# An antibody Fv against peptidase M52

The surface this antibody covers on peptidase M52, from Actinomycetes, is mostly helical, with a few adjoining loops. It mixes leucines and small residues with scattered charges.

Target sequence: MSTVIIGIGNTYRRDDGVGPVVAAAVGEQKLPGVRVVAGIEDPLSLLEVWPGAALAVLVDAAVASPPAPGRIHRIAAGEVTAPGGLSTHDLDIAGALALGRALGRAPERLVLFTVEAADTSHGIGLTPPVAAAVPQVVGAIMAEIGGFG

Starting heavy-chain and light-chain sequences: VH: DVQLQESGPSLVKPSQTLSLTCSVTGDSIRSKLWSWIRKFPGNRLEYMGFVLGKETTYYNPSLKSRISITRDTSKNQYYLDLNSVTTEDTATYYCANNMPAYWGQGTLVTVSA VL: DIVLTQSPATLSVTPGNSVSLSCRASQSIDFFLHWYQQKSHESPRLLIKYAAERLSGIPSRFSGSGSGTDFTLSINSVETEDFGMYFCQQSLPLPWTFGGGTKLEIK

The predicted pose of the binder on its target:
Amino acid sequence: MSTVIIGIGNTYRRDDGVGPVVAAAVGEQKLPGVRVVAGIEDPLSLLEVWPGAALAVLVDAAVASPPAPGRIHRIAAGEVTAPGGLSTHDLDIAGALALGRALGRAPERLVLFTVEAADTSHGIGLTPPVAAAVPQVVGAIMAEIGGFG
Amino acid sequence: DVQLQESGPSLVKPSQTLSLTCSVTGDSIRSKLWSWIRKFPGNRLEYMGFVLGKETTYYNPSLKSRISITRDTSKNQYYLDLNSVTTEDTATYYCANNMPAYWGQGTLVTVSA
Amino acid sequence: DIVLTQSPATLSVTPGNSVSLSCRASQSIDFFLHWYQQKSHESPRLLIKYAAERLSGIPSRFSGSGSGTDFTLSINSVETEDFGMYFCQQSLPLPWTFGGGTKLEIK
């Protein structure tokens, strides 16, 4: 049984770095059977990272209309909504999963956590509402990984 | 700002191998998905295959025994080889990136004796 | 293979009028449908991805709609630079497939 936690986004784009930040925080827990990959920016690169995993957990920034920065969403595979309300990363992730399944290169289960961004301009560091979401997303990921113990 | 450019012969004889090069500028072919697509006379498009990331390739089953897509990351180029061509392989051949947002200008390849 | 049927094959329109181009899939492709424009002597240009998401730089007169098997590309108030071929393409199962195209021409 293996789990991979994948942080999607760019830490040099303010809140677009929330995925890598959350992934790093999960990695600090040093959980057995859990590997962490941060800094994926191109969703098609997922096809090189997630094959063989029983569970892949992705963390990404989202832009929503209307915005609620720091709001957390959990999306299971097959719950891809119609266009609108989700970021371009989320739609491209759906495309990557579809291609992965067509190629036999997909995880057994996929869960996506998104955090709504306030600011994705050039710069390092998360805005306060997104930074406040990081521990909550880490906790949600820990719950997703295990109901053991 | 990705740009793709096809190059290679415009005329190939039946039974020979068609070999094309796609030269890419503005992005690295080490990541993402890099495709070959062809357009037959009469505007029918066929997705031929791709290379993805380090080692993943895909070939349309209709072409699987004849097609090879390879790359040279030091030159930032990827290649199409189509073996044993017939006149039915006459088409405009495009290289393209991803699903695909950027296409090359296309190169017409005619297969005739 | 998924067959994408585009209709009409040719659409004649006076500039300033609005048009709709149809793409129908032989089985559900959810929202994994994309629209391309190809003008004479130019490379194809992606206009709309995932049925309705317009790419940056594409004029707002272009819009997409639909899901499942029935998809539409709409062009409000056609301009002279819009004439050319339009193709739909699906990306759900492999092989990825294209529609036969709609030629948009001046009436």

Numbering runs sequentially along each chain, not by an antibody convention. All structures and outcomes here are computed predictions, not measurements. Each candidate is compared with the parent, the best design so far.

## Candidate 1

Q: If the parent acquires heavy-chain Lys54→Asp and Thr56→Asp, which way is binding predicted to move?

A: Probably nowhere, so the parent stays. Both aspartates form salt bridges with target Arg105, but position 54 loses its backbone hydrogen bond to target Glu48. Heavy-chain Leu52 trades target Leu44 for Arg105, and light-chain Tyr50 loses its hydrogen bond to the backbone of target Leu91. Gains and losses may cancel.

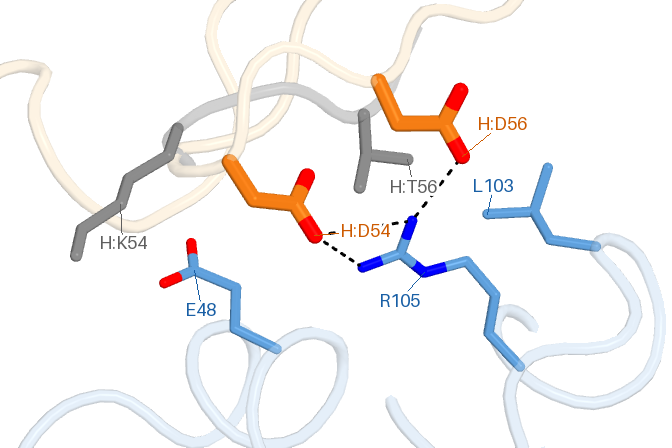
Heavy-chain Lys54→Asp and Thr56→Asp with target Glu48, Leu103 and Arg105, showing old side chains in gray, new ones in orange and target residues in blue. Only one of the repeated predictions is pictured each time, with dashes for its possible hydrogen bonds; only those that persist from model to model count as bonds in the text.

## Candidate 2

Q: Do heavy-chain Ser31→Arg and Met99→Phe give better predicted affinity than the parent has?

A: Yes, and both are carried forward. In CDR-H3, Met99 packs against target Gly95, whereas phenylalanine also reaches target Leu44. A broad ring plausibly suits the space beside a glycine. Position 31 makes no lasting contact either way, though the substitutions are not tested separately.

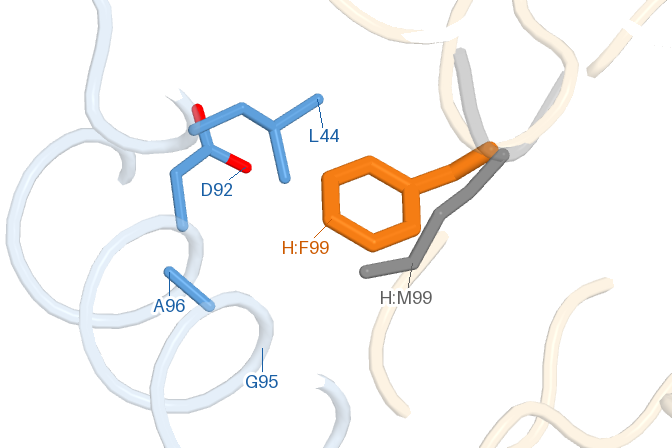
Heavy-chain Met99→Phe with target Leu44, Asp92, Gly95 and Ala96.

## Candidate 3

Q: Are heavy-chain Lys32→Gly and Lys54→Asp expected to hurt binding?

A: No, predicted binding is essentially unchanged, and the parent stays. Glycine gives up the lysine's packing against target Asp42. Asp54 keeps the backbone hydrogen bond to target Glu48 and pairs with target Arg105, which heavy-chain Thr56 now hydrogen-bonds. Repulsion between Asp54 and Glu48 may offset these gains.

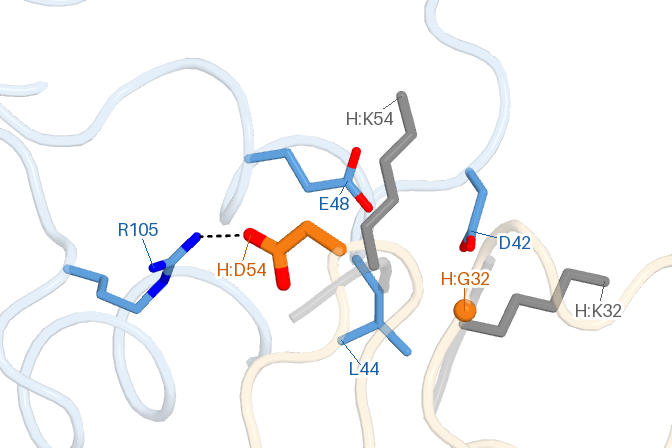
Heavy-chain Lys32→Gly and Lys54→Asp with target Asp42, Leu44, Glu48 and Arg105.

## Candidate 4

Q: Do heavy-chain Gly53→Lys and light-chain Phe32→Ser do anything to predicted binding?

A: Yes, they weaken it greatly, and both are dropped. In the parent, Gly53 grazes target Glu48, while Phe32 lies across target Ala94, Gly95 and Ala98. Serine is too small to cover that patch, and lysine might crowd CDR-H2. The candidate cannot be placed reliably on the target, so both explanations are tentative.

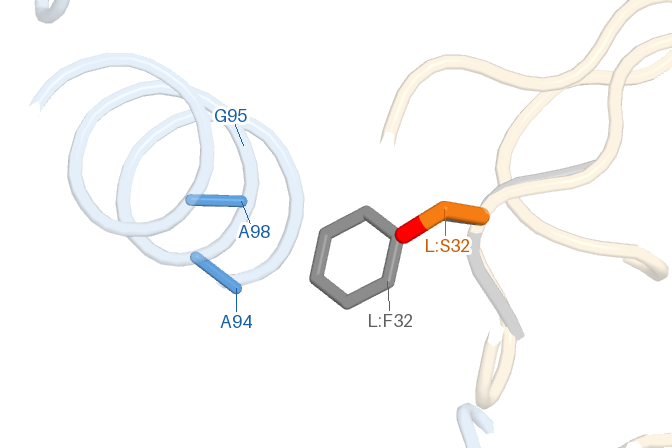
Light-chain Phe32→Ser, laid onto the parent's pose, with target Ala94, Gly95 and Ala98.

## Candidate 5

Q: What is the expected outcome of heavy-chain Lys32→Gly and Ala101→Asn?

A: Binding is likely improved, and this becomes the parent. Position 32 again largely withdraws from target Asp42, and heavy-chain Thr56 gains a hydrogen bond to target Arg105. Position 101 has no steady contact before or after. Candidate 3 shows the same changes at 32 and 56 without improving, so the contacts do not explain this gain.

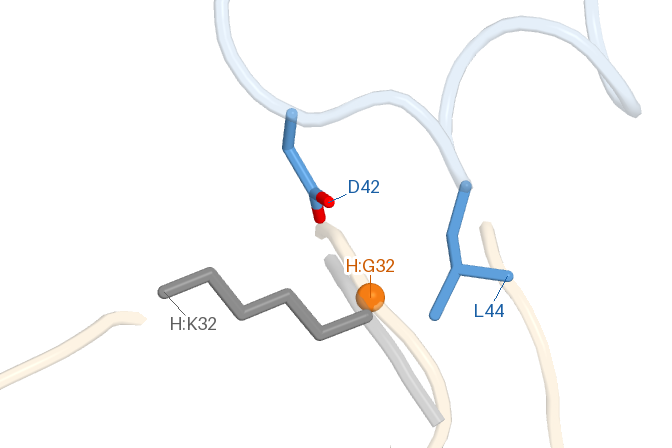
Heavy-chain Lys32→Gly with target Asp42 and Leu44.

## Candidate 6

Q: With heavy-chain Thr56→Asp and Asn98→Asp, which way would modelled binding move?

A: Downward, most likely, so neither is kept. Position 56 exchanges its hydrogen bond to target Arg105 for a salt bridge, but heavy-chain Lys54 loses its backbone bond to target Glu48. Position 98 only brushes target Leu44 in either form. An exposed salt bridge must compete with water and may add little over a hydrogen bond.

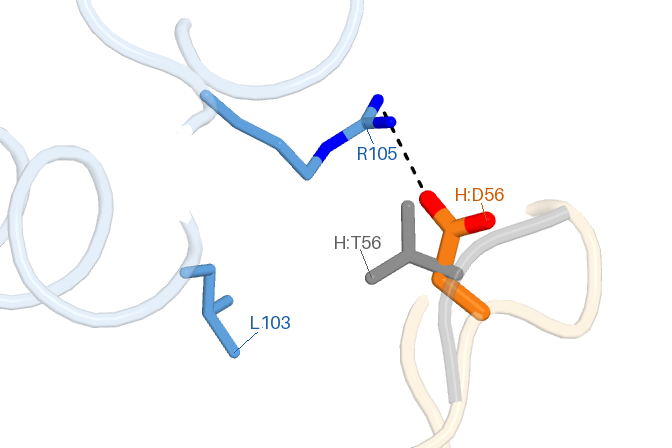
Heavy-chain Thr56→Asp with target Leu103 and Arg105.

## Candidate 7

Q: Do heavy-chain Thr56→Tyr and light-chain Glu53→Asn raise predicted affinity?

A: No, it is about equal, and the parent stays. Tyrosine replaces the hydrogen bond to target Arg105 with packing against Arg105 and Leu103. Asn53 keeps the glutamate's hydrogen bond to target Thr88 but no longer packs against target Leu91, and light-chain Tyr50 loses target Gly95. Both substituted positions appear to allow some variety.

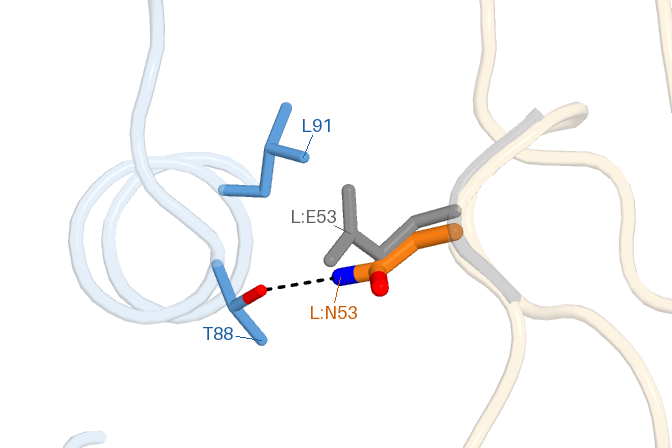
Light-chain Glu53→Asn with target Thr88 and Leu91.

## Candidate 8

Q: Are heavy-chain Phe50→Tyr and Thr56→Ser predicted to hurt binding?

A: Yes, severely, and both are discarded. No trustworthy pose emerges. In the parent, Phe50 rests against target Leu99 and Leu103, and Thr56 hydrogen-bonds to target Arg105. Serine retains a hydroxyl, whereas tyrosine introduces one beside the leucines. That makes Tyr50 the likelier cause, though it is not isolated.

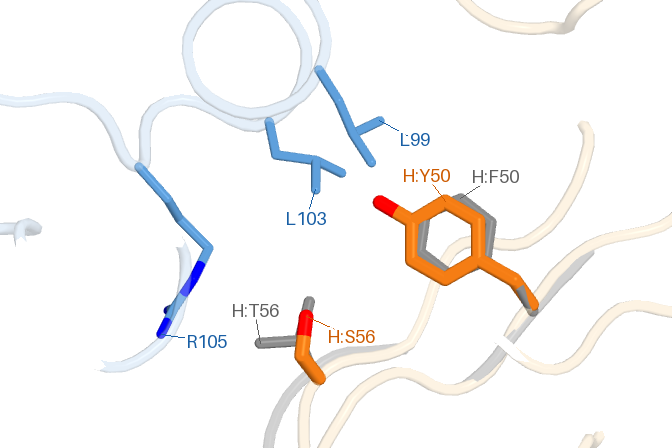
Heavy-chain Phe50→Tyr and Thr56→Ser, laid onto the parent's pose, with target Leu99, Leu103 and Arg105.

## Candidate 9

Q: Do light-chain Phe32→Leu and Tyr50→His affect computed binding at all?

A: Yes, they weaken it sharply, so the parent stays. Leucine only skims target Gly95 and Ala98, where phenylalanine covers both and Ala94. Histidine keeps the tyrosine's packing against target Leu91 and Asp92 but misses Gly95. Shrinking both side chains together probably leaves this helix face poorly covered.

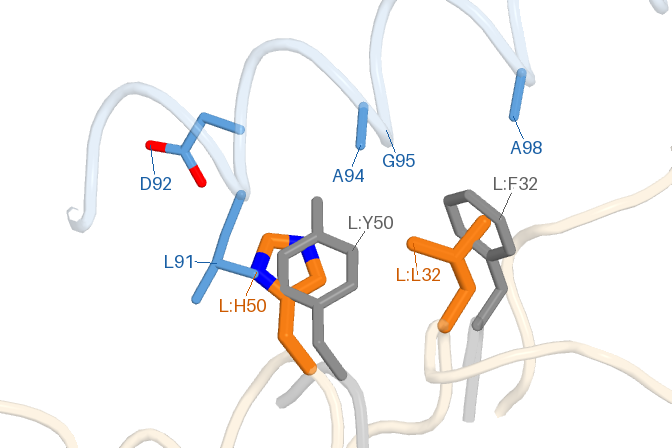
Light-chain Phe32→Leu and Tyr50→His with target Leu91, Asp92, Ala94, Gly95 and Ala98.

## Candidate 10

Q: What outcome is expected from heavy-chain Lys54→Asp, Asn98→Asp and Pro100→Leu with light-chain Glu53→Val?

A: Binding is likely improved, and all four are carried forward. Asp54 adds a salt bridge to target Arg105 and keeps its backbone bond to target Glu48, despite their like charges. Asp98 now packs against target Leu44, though near acidic target Asp42. Position 100 still makes no steady contact.

Val53 gives up the hydrogen bond to target Thr88 and most of its packing. Heavy-chain Phe99 gains target Asp92, while light-chain Tyr50 loses target Gly95. Both aspartates have appeared in candidates that did not improve, so credit belongs to the combination.

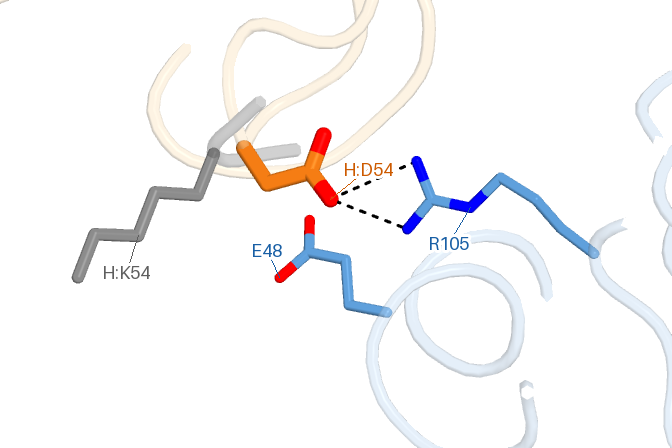
Heavy-chain Lys54→Asp with target Glu48 and Arg105.

## Candidate 11

Q: If the parent acquires heavy-chain Gly53→Met and light-chain Phe32→Ile, where does predicted binding go?

A: It probably stays flat, and neither is kept. Isoleucine loses the ring's contacts with target Ala94, Gly95 and Ala98, though light-chain Phe31 shifts from target Thr81 to Ala94. Methionine adds packing against target Leu44 and Glu48, while heavy-chain Asp54 loses its bond to Glu48. The new packing may compensate, and light-chain Phe32 seems replaceable in this setting.

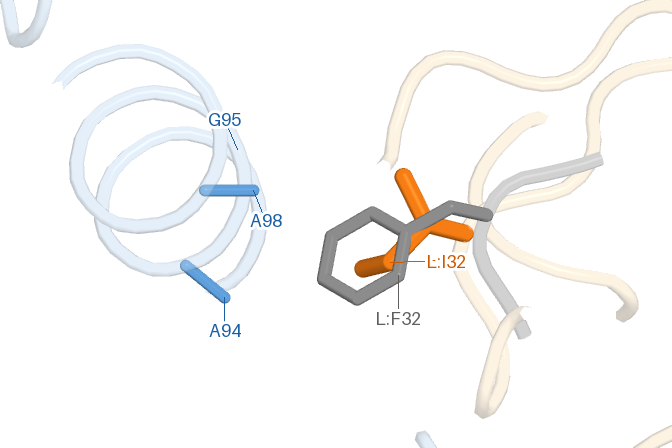
Light-chain Phe32→Ile with target Ala94, Gly95 and Ala98.

## Candidate 12

Q: Do heavy-chain Leu33→Tyr, Phe50→Ile and Phe99→His with light-chain Phe31→Ile improve predicted affinity?

A: No, it is poorer, so the parent stays. Tyr33 extends from target Leu44 to Leu47 and Leu99, but Ile50 nearly abandons target Leu99 and Leu103. His99 keeps only target Leu44, losing Asp92, Gly95 and Ala96. Ile31 retains only Thr81 of the target's Val80–Pro83 loop and loses target Leu91. Hydrogen bonds to target Glu48 and Asp92 also disappear. The losses likely outweigh the tyrosine's added reach.

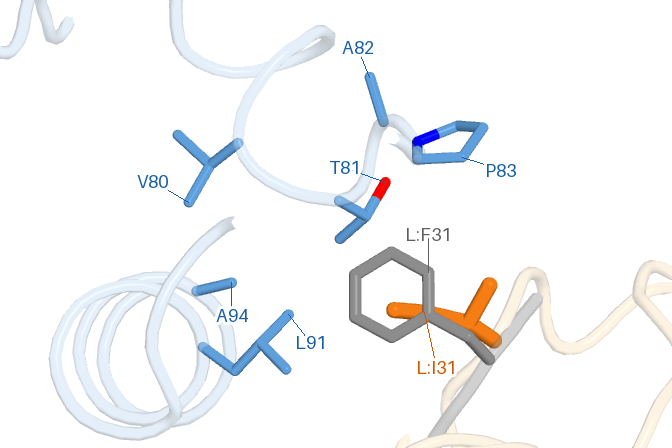
Light-chain Phe31→Ile with target Val80, Thr81, Ala82, Pro83, Leu91 and Ala94.

## Candidate 13

Q: Are heavy-chain Phe50→Tyr and Asp98→Asn expected to hurt binding?

A: Yes, predicted binding falls steeply, and both are dropped. Asn98 replaces a like-charge encounter with a hydrogen bond to target Asp42. Tyr50, however, loses target Leu99 and scarcely reaches Leu103. Heavy-chain Thr56 loses its bond to target Arg105, and the backbone bond to target Glu48 passes from heavy-chain Asp54 to Gly53. As in candidate 8, the added hydroxyl may fit badly against leucines.

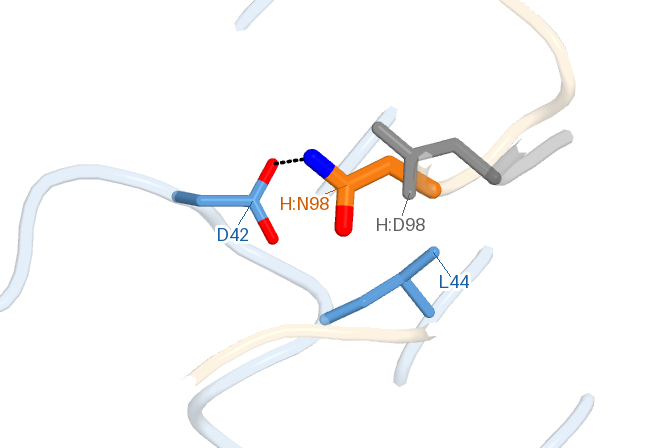
Heavy-chain Asp98→Asn with target Asp42 and Leu44.

## Candidate 14

Q: Do heavy-chain Gly32→Lys and Asp98→Asn do anything to modelled binding?

A: Not really, and the parent stays. Lysine restores packing against target Asp42, while asparagine removes the negative charge near it and still packs against target Leu44. Since Asn98 is tolerated here, Tyr50 is the likelier source of the drop in candidate 13.

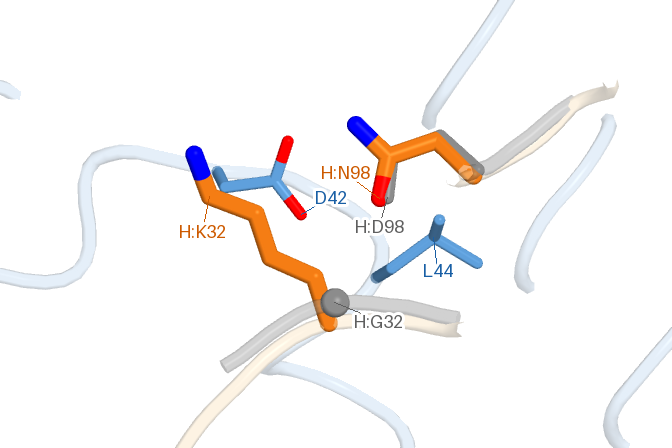
Heavy-chain Gly32→Lys and Asp98→Asn with target Asp42 and Leu44.

## Candidate 15

Q: What is the expected outcome of heavy-chain Leu33→Ile and Asp54→Asn with light-chain Phe31→Tyr and Tyr50→Glu?

A: Binding is likely much impaired, and none is kept. Ile33 shifts from target Leu44 to Leu47 and Leu99. Asn54 loses the salt bridge to target Arg105 and the backbone bond to target Glu48. Tyr31 hydrogen-bonds to target Thr81 but leaves the rest of that loop. Glu50 loses the tyrosine's hydrogen bonds to target Leu91 and Asp92, and an acid probably suits Asp92 poorly. No single cause can be separated.

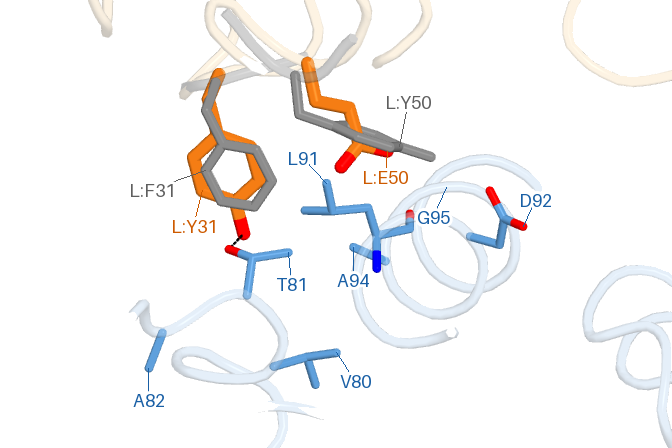
Light-chain Phe31→Tyr and Tyr50→Glu with target Val80, Thr81, Ala82, Leu91, Asp92, Ala94 and Gly95.

## Candidate 16

Q: With heavy-chain Leu52→Ala and light-chain Phe31→Val, Leu92→Met and Trp96→Tyr, which way would predicted binding move?

A: Downward, most likely, so the parent stays. Ala52 loses target Leu47, Val31 holds only Thr81 of the target loop, and Tyr96 merely brushes target Leu99, where tryptophan packs. Position 92 remains marginal beside target Ala98 and Ala102. Heavy-chain Leu33 picks up target Leu99, but the smaller side chains probably surrender too much nonpolar contact.

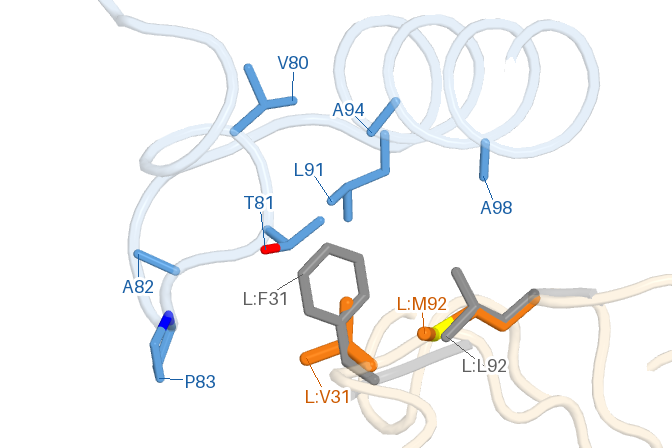
Light-chain Phe31→Val and Leu92→Met with target Val80, Thr81, Ala82, Pro83, Leu91, Ala94 and Ala98.

## What this target wants

The best design is candidate 10, with a confidently modelled interface and far better predicted binding than the start. It carries heavy-chain Ser31→Arg, Lys32→Gly, Lys54→Asp, Asn98→Asp, Met99→Phe, Pro100→Leu and Ala101→Asn, plus light-chain Glu53→Val.

Final sequences: VH: DVQLQESGPSLVKPSQTLSLTCSVTGDSIRRGLWSWIRKFPGNRLEYMGFVLGDETTYYNPSLKSRISITRDTSKNQYYLDLNSVTTEDTATYYCANDFLNYWGQGTLVTVSA VL: DIVLTQSPATLSVTPGNSVSLSCRASQSIDFFLHWYQQKSHESPRLLIKYAAVRLSGIPSRFSGSGSGTDFTLSINSVETEDFGMYFCQQSLPLPWTFGGGTKLEIK

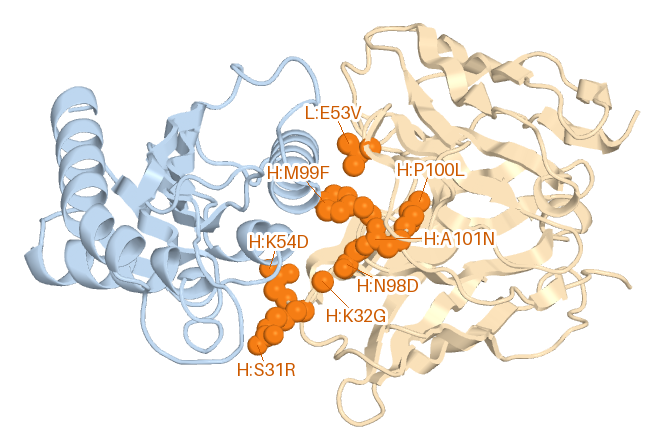
The whole final complex, with the target in pale blue, the binder in pale orange and side chains that differ from the start as orange spheres.

The predictions favor large nonpolar side chains across the helices. Heavy-chain Phe50 and Tyr58, with light-chain Leu94 and Trp96, cover target Leu99 and Leu103. Heavy-chain Leu33 and Leu52 meet target Leu44 and Leu47, while heavy-chain Phe99 and light-chain Phe32 lie over target Gly95. Light-chain Phe31 covers the target's Val80–Pro83 loop.

Polar partners complete the favored interface: light-chain Lys49 and Tyr50 for target Asp92, and heavy-chain Asp54 and Thr56 for target Arg105. Heavy-chain positions 32 and 98 look more permissive.

The predictions argue most clearly against tyrosine at heavy-chain 50. Replacing light-chain Phe31 or Tyr50 also accompanies a loss each time, though always alongside other substitutions. Extra salt bridges do not reliably help, so the safer predicted course is to preserve the aromatic packing.